# Fitting a minibinder to a DUF433 domain-containing protein

The site considered here, on a DUF433 domain-containing protein from Vulcanimicrobiota bacterium, posed a problem of mixed chemistry. Its helices and loops presented aromatic and aliphatic groups among charged and polar ones, so a binder had to cover greasy surface without stranding groups that needed hydrogen bonds.

Target sequence: MQIDLRSEDELTLERARRALGTEGDSETGRALLALFARISAAIDQGSVVSFLPGDDPRAVDAVPEITSAIRPESRYRFLVHVPHQWRKQLSIKGHRITAGQLVASMEANDWTIDEAASQFELDPLAVAEALDYVARNRSLVDAEAAEDWRRAEPRITHRAPAHR

The starting design was a three-helix minibinder of 69 residues: SKREELIEKAYDILDKYEENGGEVDEELAEEMKELNREILKLMDKEGEFEGELSRLFNKVIWIVLKAIQ

Folding the sequences together gives this model.
Amino acid sequence: MQIDLRSEDELTLERARRALGTEGDSETGRALLALFARISAAIDQGSVVSFLPGDDPRAVDAVPEITSAIRPESRYRFLVHVPHQWRKQLSIKGHRITAGQLVASMEANDWTIDEAASQFELDPLAVAEALDYVARNRSLVDAEAAEDWRRAEPRITHRAPAHR
Amino acid sequence: SKREELIEKAYDILDKYEENGGEVDEELAEEMKELNREILKLMDKEGEFEGELSRLFNKVIWIVLKAIQ
Repeated sequence: MQIDLRSEDELTLERARRALGTEGDSETGRALLALFARISAAIDQGSVVSFLPGDDPRAVDAVPEITSAIRPESRYRFLVHVPHQWRKQLSIKGHRITAGQLVASMEANDWTIDEAASQFELDPLAVAEALDYVARNRSLVDAEAAEDWRRAEPRITHRAPAHR
Repeated sequence: SKREELIEKAYDILDKYEENGGEVDEELAEEMKELNREILKLMDKEGEFEGELSRLFNKVIWIVLKAIQ
């Protein structure tokens, strides 16, 4: 597999090479992947990313952007990640529907937040969080909907005629 | 069962969609919307996160969303 880099990426790669003490692009890339894997594993175990300026623990600077990029559910009270072979989008906590499915139903039926909450017996805040999540992650949600479509294709493209 | 009933309805609606040459009139759109509501509620109730019902839901909802643009 080859990865194309932009010119600003080359500067970042050179900085990583110097900081990590690696030689050449391949070793630097592997070291960056290993670093990301360690950070991701720690976040998966419940850690958050924070900066501690100097030796003063009271000045801890939480950097929620990094933790949220790896565990998006940490931003939300009513959305959770449910383990899946390929689907990464969040689902409604306590329910077996994805944020994307709920929002798609709202769009198709032109439901308000309160109407959707009533339909599925949800807290209106859960519906609001699903809307925010889908808006922030539209590309992911759309890609996963297309994948669902593709995986359903064999049963839909050939079905014995009931009659005609 | 309710599951088998909804799966059958989904295939019947998709057959109608194909027989119409991929066109969705207002009556068919309303049938699809009602079916999708029932399917999603059953998926939630029975805990089906992945499976045939989920894939049929996504197929039908995509057709509806394209039709109302």

All structures and binding outcomes below were computed, and none was measured. Each round was compared with the parent sequence, the best design up to that point. Substitutions always refer to the binder.

## Round 1: R55A

Arg55, in the binder's third helix, lay against the target's Arg151 and Ala152. R55A: a much better binder, by prediction.

The binder shifted, and Ala55 settled against the target's Trp149. The binder's Glu50 and Ser54 gained hydrogen bonds to the target's Trp86 and Asp148, respectively. Removing a long, positive side chain from beside a target arginine probably allowed a closer fit. R55A was carried forward.

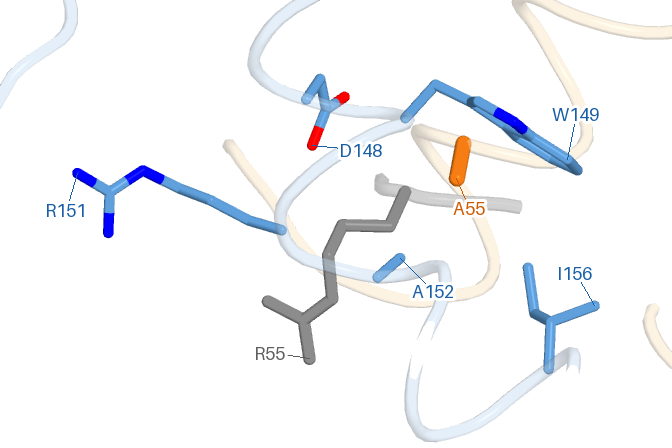
R55A near the target's Trp149, Arg151 and Ala152, with the old side chain gray, the new one orange and target residues blue. Dashes in these pictures mark polar contacts in a single prediction; a bond that most other predictions lack is treated as absent in the text.

## Round 2: L40G and F49K

Leu40, in helix 2, contacted the target's Ile97, Gln101 and Phe120. Phe49, in the following loop, touched the target's Val82, His84 and Arg96 and made a backbone hydrogen bond to Arg87. With both substitutions, the binder was predicted to bind far less tightly.

Gly40 and Lys49 only grazed the target. Glycine probably left a hydrophobic patch uncovered and may have weakened the helix, although its effect could not be separated from the lysine's. The parent sequence stayed.

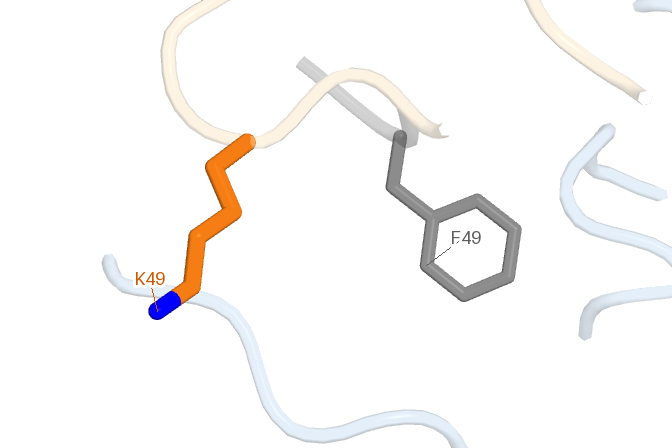
F49K, with the old binder laid onto the new pose and no target residue near enough to draw.

## Round 3: M43H

Met43, in helix 2, lightly touched the target's Arg96 and Gln101. The short version of the prediction for M43H: likely much worse binding.

His43 brushed only Arg96, the pose moved, and the binder's Phe49 left the target's Val82 and His84. A rigid, polar ring may have fitted poorly where flexible methionine had sat. The substitution was dropped.

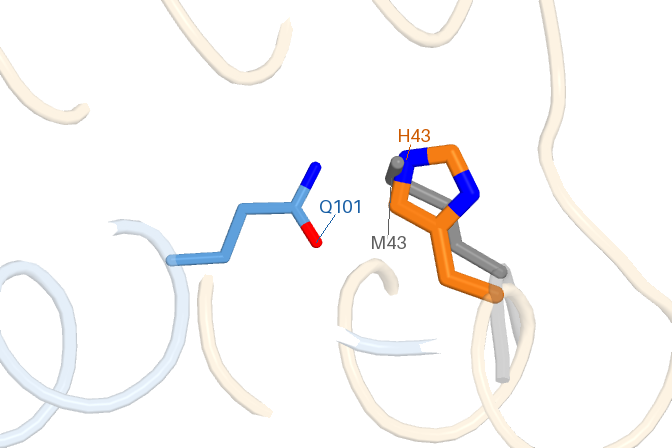
M43H beside the target's Gln101.

## Round 4: F49S and I61S

Phe49 still lay against the target's Val82, His84 and Arg96, while Ile61, in helix 3, covered the target's Ala104 and Ala108. The change was to serine at both positions. The predicted effect on the binder's hold: tighter.

Ser49 kept the backbone hydrogen bond to the target's Arg87, added a side-chain bond to it, and made a backbone bond to Gln101. Ser61 scarcely reached the alanines. Elsewhere, the binder's Asn36 gained a hydrogen bond to the target's Ser105. Smaller side chains may have let polar groups meet, but neither substitution was tested alone. Both entered the parent sequence.

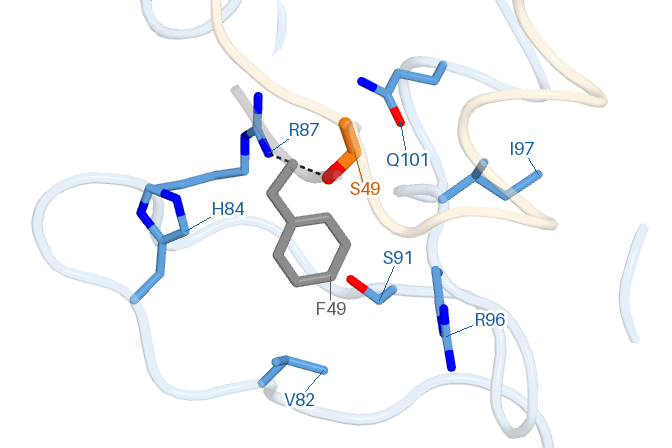
F49S among the target's His84, Arg87, Arg96 and Gln101.

## Round 5: F57M

Phe57, in helix 3, rested on the target's Gln101, Ala104 and Ser105. F57M: no appreciable change in predicted binding.

Met57 retained only the Gln101 contact, while the binder's Arg37 and Lys41 gained packing against the target's Gln119. A flexible hydrophobic chain apparently served about as well as the ring. Phe57 was retained.

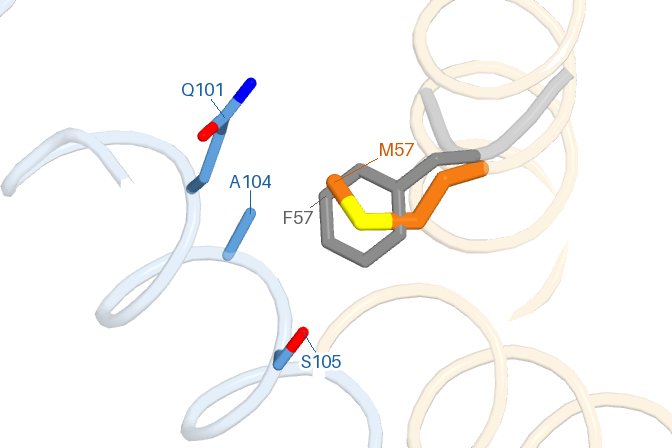
F57M facing the target's Gln101, Ala104 and Ser105.

## Round 6: L40F

Leu40 sat among the target's Ile97, Gln101, Leu102 and Phe120. With L40F, the modelled binder appeared to bind much less tightly.

Phe40 touched the same residues, but the binder's neighboring Lys41 lost its hydrogen bond to the target's Gln119. The contacts explained little of so large a loss, though the ring may have been too bulky for a space that suited leucine. Leu40 stayed.

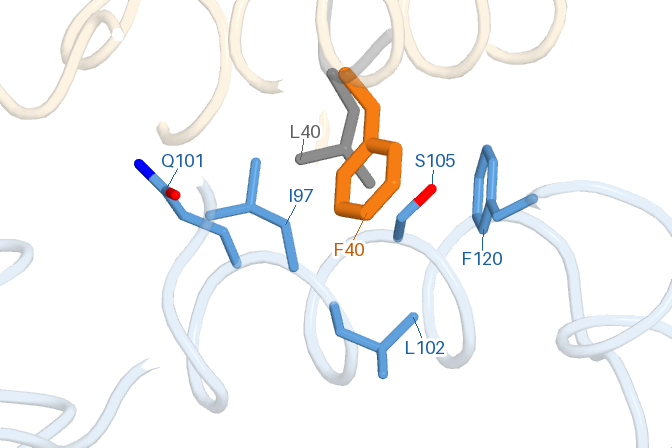
L40F among the target's Ile97, Gln101, Leu102 and Phe120.

## Round 7: E18L and D44E

Glu18, in helix 1, just reached the target's Ala160. Asp44, in helix 2, lay against the target's His95 and Ile97 and hydrogen-bonded to His95 and the Arg96 backbone. In short, the prediction for the pair was much worse binding.

Leu18 made no lasting contact. Glu44 kept His95 but lost the Arg96 backbone, as did the binder's Lys45. Glutamate's extra methylene plausibly misplaced the carboxylate, although E18L may also have contributed. Neither was kept.

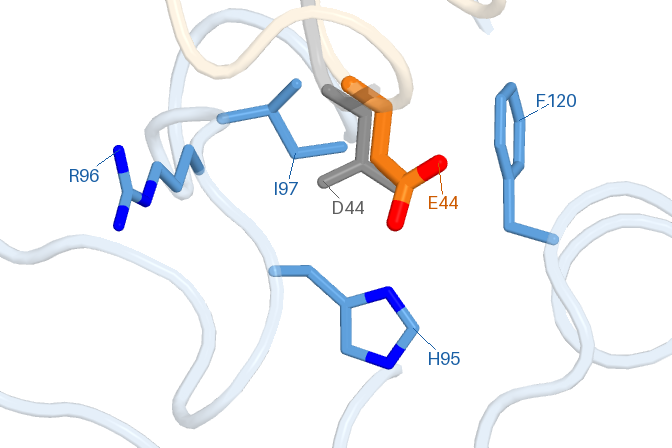
D44E beside the target's His95, Arg96, Ile97 and Phe120.

## Round 8: K45Q and G47W

Lys45, near the end of helix 2, made a backbone hydrogen bond to the target's Arg96, which Gly47 in the loop only skimmed. With glutamine and tryptophan in their places, the computed hold was looser.

Trp47 spread over the target's Gly94, His95 and Arg96, but Gln45 had no stable contact. Glycine permits backbone angles that other residues resist, so the tryptophan may have reshaped the turn, though the two effects were not separated. The parent sequence was unchanged.

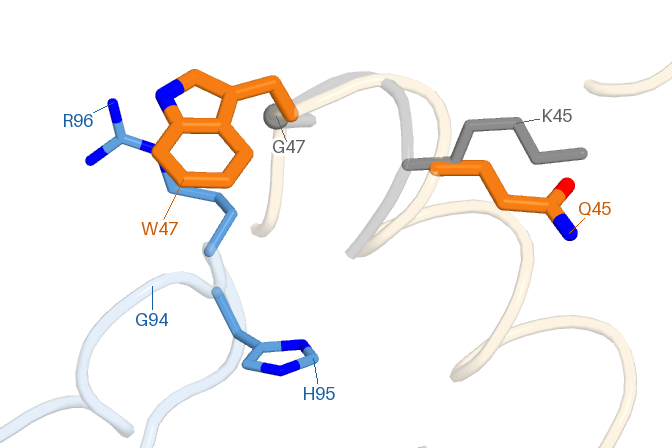
G47W and K45Q near the target's Gly94, His95 and Arg96.

## Round 9: Y11R and N36Y

Tyr11, in helix 1, lay against the target's Arg159. Asn36, in helix 2, hydrogen-bonded to the target's Ser105 and Asn109. Y11R with N36Y: a far worse predicted binder.

No reliable pose emerged, so new contacts could not be read. Arg11 might have repelled the target's Arg159, or Tyr36 might have crowded the space that asparagine filled. Both were discarded.

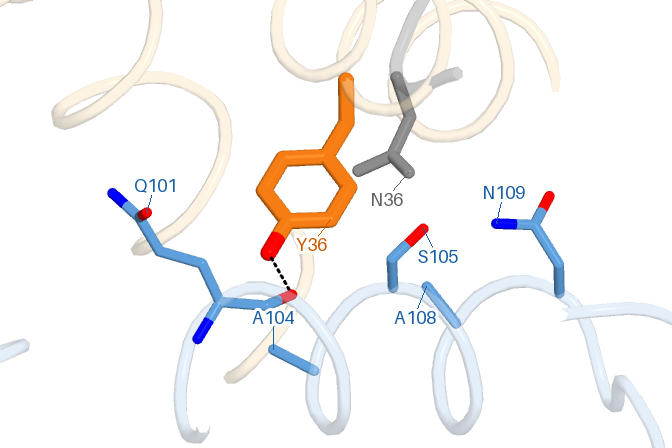
N36Y near the target's Ser105, Ala108 and Asn109.

## Round 10: G47Y

Gly47 made only glancing contact with the target's Arg96. With G47Y, the binder was expected to bind less tightly.

Tyr47 leaned on Arg96, but the binder's Lys45 lost its backbone hydrogen bond to that residue. As in round 8, an aromatic ring added contact while this bond disappeared, suggesting that the turn's shape mattered more than added surface. Gly47 stayed.

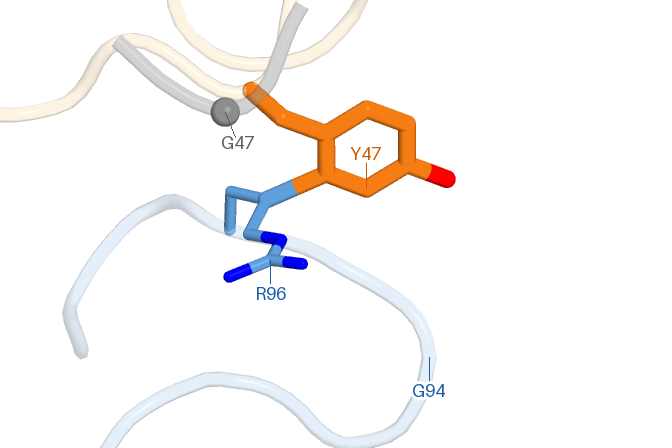
G47Y beside the target's Gly94 and Arg96.

## Round 11: K33L and L65Y

Lys33, in helix 2, touched the target's Asn109, and Leu65, in helix 3, touched the target's Glu107. The short version for K33L with L65Y: much worse binding was expected.

Leu33 reached both Ala108 and Asn109, and Tyr65 remained against Glu107. These contacts did not explain the loss or show which substitution caused it. Neither was carried forward.

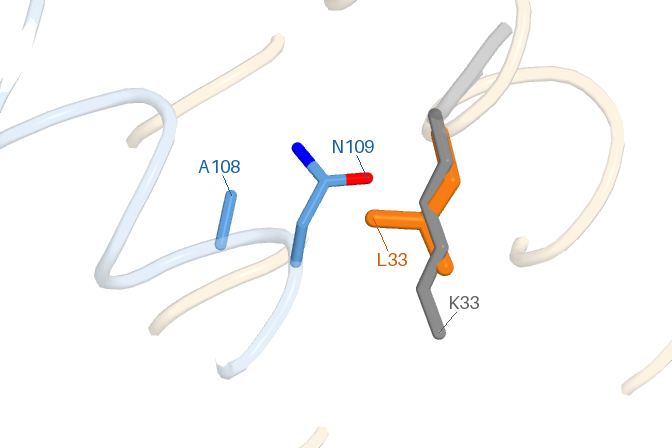
K33L beside the target's Ala108 and Asn109.

## Round 12: L65I and I68N

Leu65 lay against the target's Glu107, while Ile68, near the binder's C-terminus, grazed the target's Glu107 and Ala108. Change: isoleucine at 65 and asparagine at 68. Predicted effect on the hold: tighter.

Ile65 contacted both Glu107 and Ala108, and Asn68 came lightly against the target's Asp110 as well. The binder's Asn58 regained a hydrogen bond to the target's Asp148, and Glu8 replaced Asp15 in a salt bridge to the target's Arg159. Isoleucine's branching may have suited the alanine surface, and asparagine the acidic rim, but the credit could not be divided. Both joined the parent sequence.

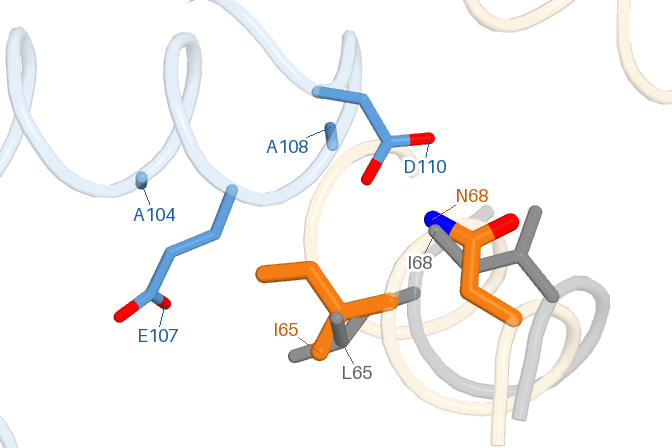
L65I and I68N near the target's Glu107, Ala108 and Asp110.

## Round 13: L40R and D44L

Leu40 covered the target's Ile97, Gln101 and Phe120, and Asp44 hydrogen-bonded to the target's His95 and Arg96 backbone. L40R with D44L: a much worse binder in the prediction.

The variant could not be placed on the target with confidence. The pair put a charge where hydrophobic packing had been and a hydrocarbon where hydrogen bonds had been, and either could have been disruptive. The parent sequence stood.

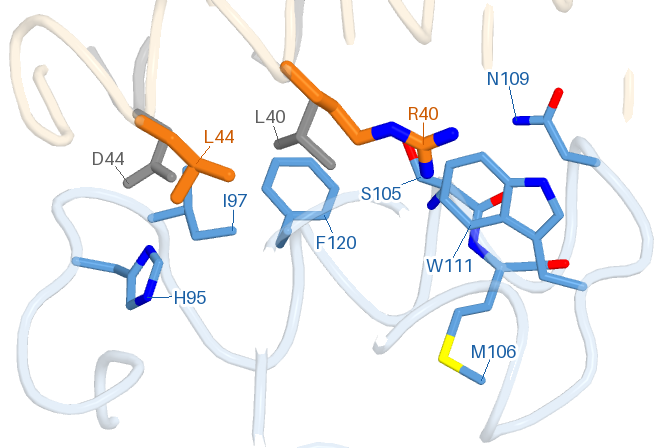
D44L and L40R near the target's His95, Ile97 and Phe120, with the variant laid onto the earlier design's pose.

## Round 14: L56R

Leu56, in helix 3, made faint contact with the target's Ile156. With L56R, the binder appeared in the model to bind less tightly.

Arg56 brushed the target's Trp149 instead, and the binder's Tyr11 lost contact with Ile156. Leucine may have supported a hydrophobic cluster that a charged chain disturbed. Leu56 was kept.

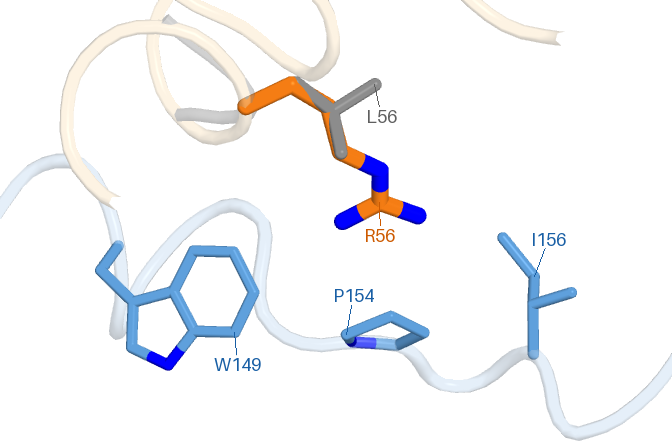
L56R near the target's Trp149, Pro154 and Ile156.

## Round 15: N36H

Asn36 hydrogen-bonded to the target's Ser105 and Asn109. The short version for N36H: likely worse binding, as computed.

His36 still touched Ser105 but made neither bond, and the binder's Arg37 no longer packed against Asn109. The ring probably could not reproduce the donor and acceptor geometry of the small amide. Asn36 remained.

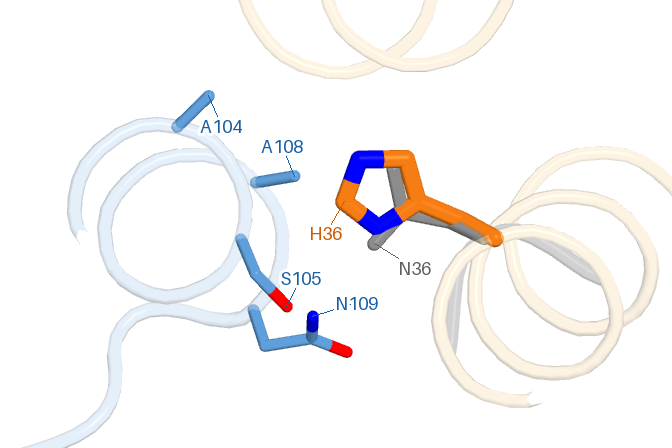
N36H beside the target's Ser105 and Asn109.

## Round 16: N36Y and F57I

Asn36 bridged the target's Ser105 and Asn109, while Phe57 rested on Gln101 and Ala104 of the same target helix. With tyrosine at 36 and isoleucine at 57, the predicted hold was far looser.

No dependable pose was found. Both variants containing Tyr36 behaved this way, which, together with N36H, suggested that rings fitted poorly there. A contribution from Ile57 could not be excluded. Neither substitution was kept.

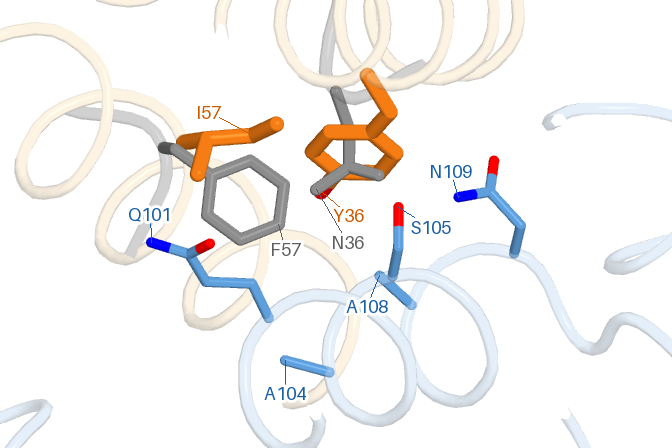
N36Y and F57I near the target's Gln101, Ala104, Ser105 and Asn109.

## What the target wanted from a binder

The best design came from round 12 and carried F49S, R55A, I61S, L65I and I68N. It had a confidently modelled interface and was predicted to bind far better than the start.

Final sequence: SKREELIEKAYDILDKYEENGGEVDEELAEEMKELNREILKLMDKEGESEGELSALFNKVSWIVIKANQ

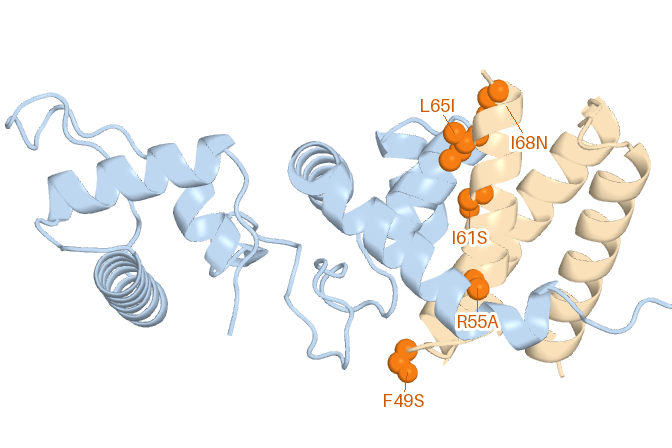
The final complex, with the target pale blue, the binder pale orange and side chains that differ from the start as orange spheres.

On helix 2, the predictions favored a medium-sized aliphatic residue, Leu40, against the target's Ile97 and Phe120. They favored short polar residues on either side: Asn36 for the target's Ser105 and Asn109, and Asp44 for its His95 and Arg96 backbone. In the loop, they favored glycine at 47 and, as part of a pair with Ser61, serine at 49 near the target's Arg87.

On helix 3, the preferred design placed small Ala55 against the target's Trp149, polar Ser54 and Asn58 at its Asp148, and aliphatic Ile65 at its Glu107 and Ala108, with Asn68 at the rim. Position 57 accepted phenylalanine or methionine. From helix 1, Glu8 and Tyr11 met the target's Arg159 with a negative charge and an aromatic face.

The predictions argued against rings at binder positions 36, 40, 43 and 47, and against arginine at 55 or 56. Replacing Asp44 also fared badly, though it was tried only in pairs. Overall, they favored side chains that fitted closely and preserved hydrogen bonds over those that merely added bulk.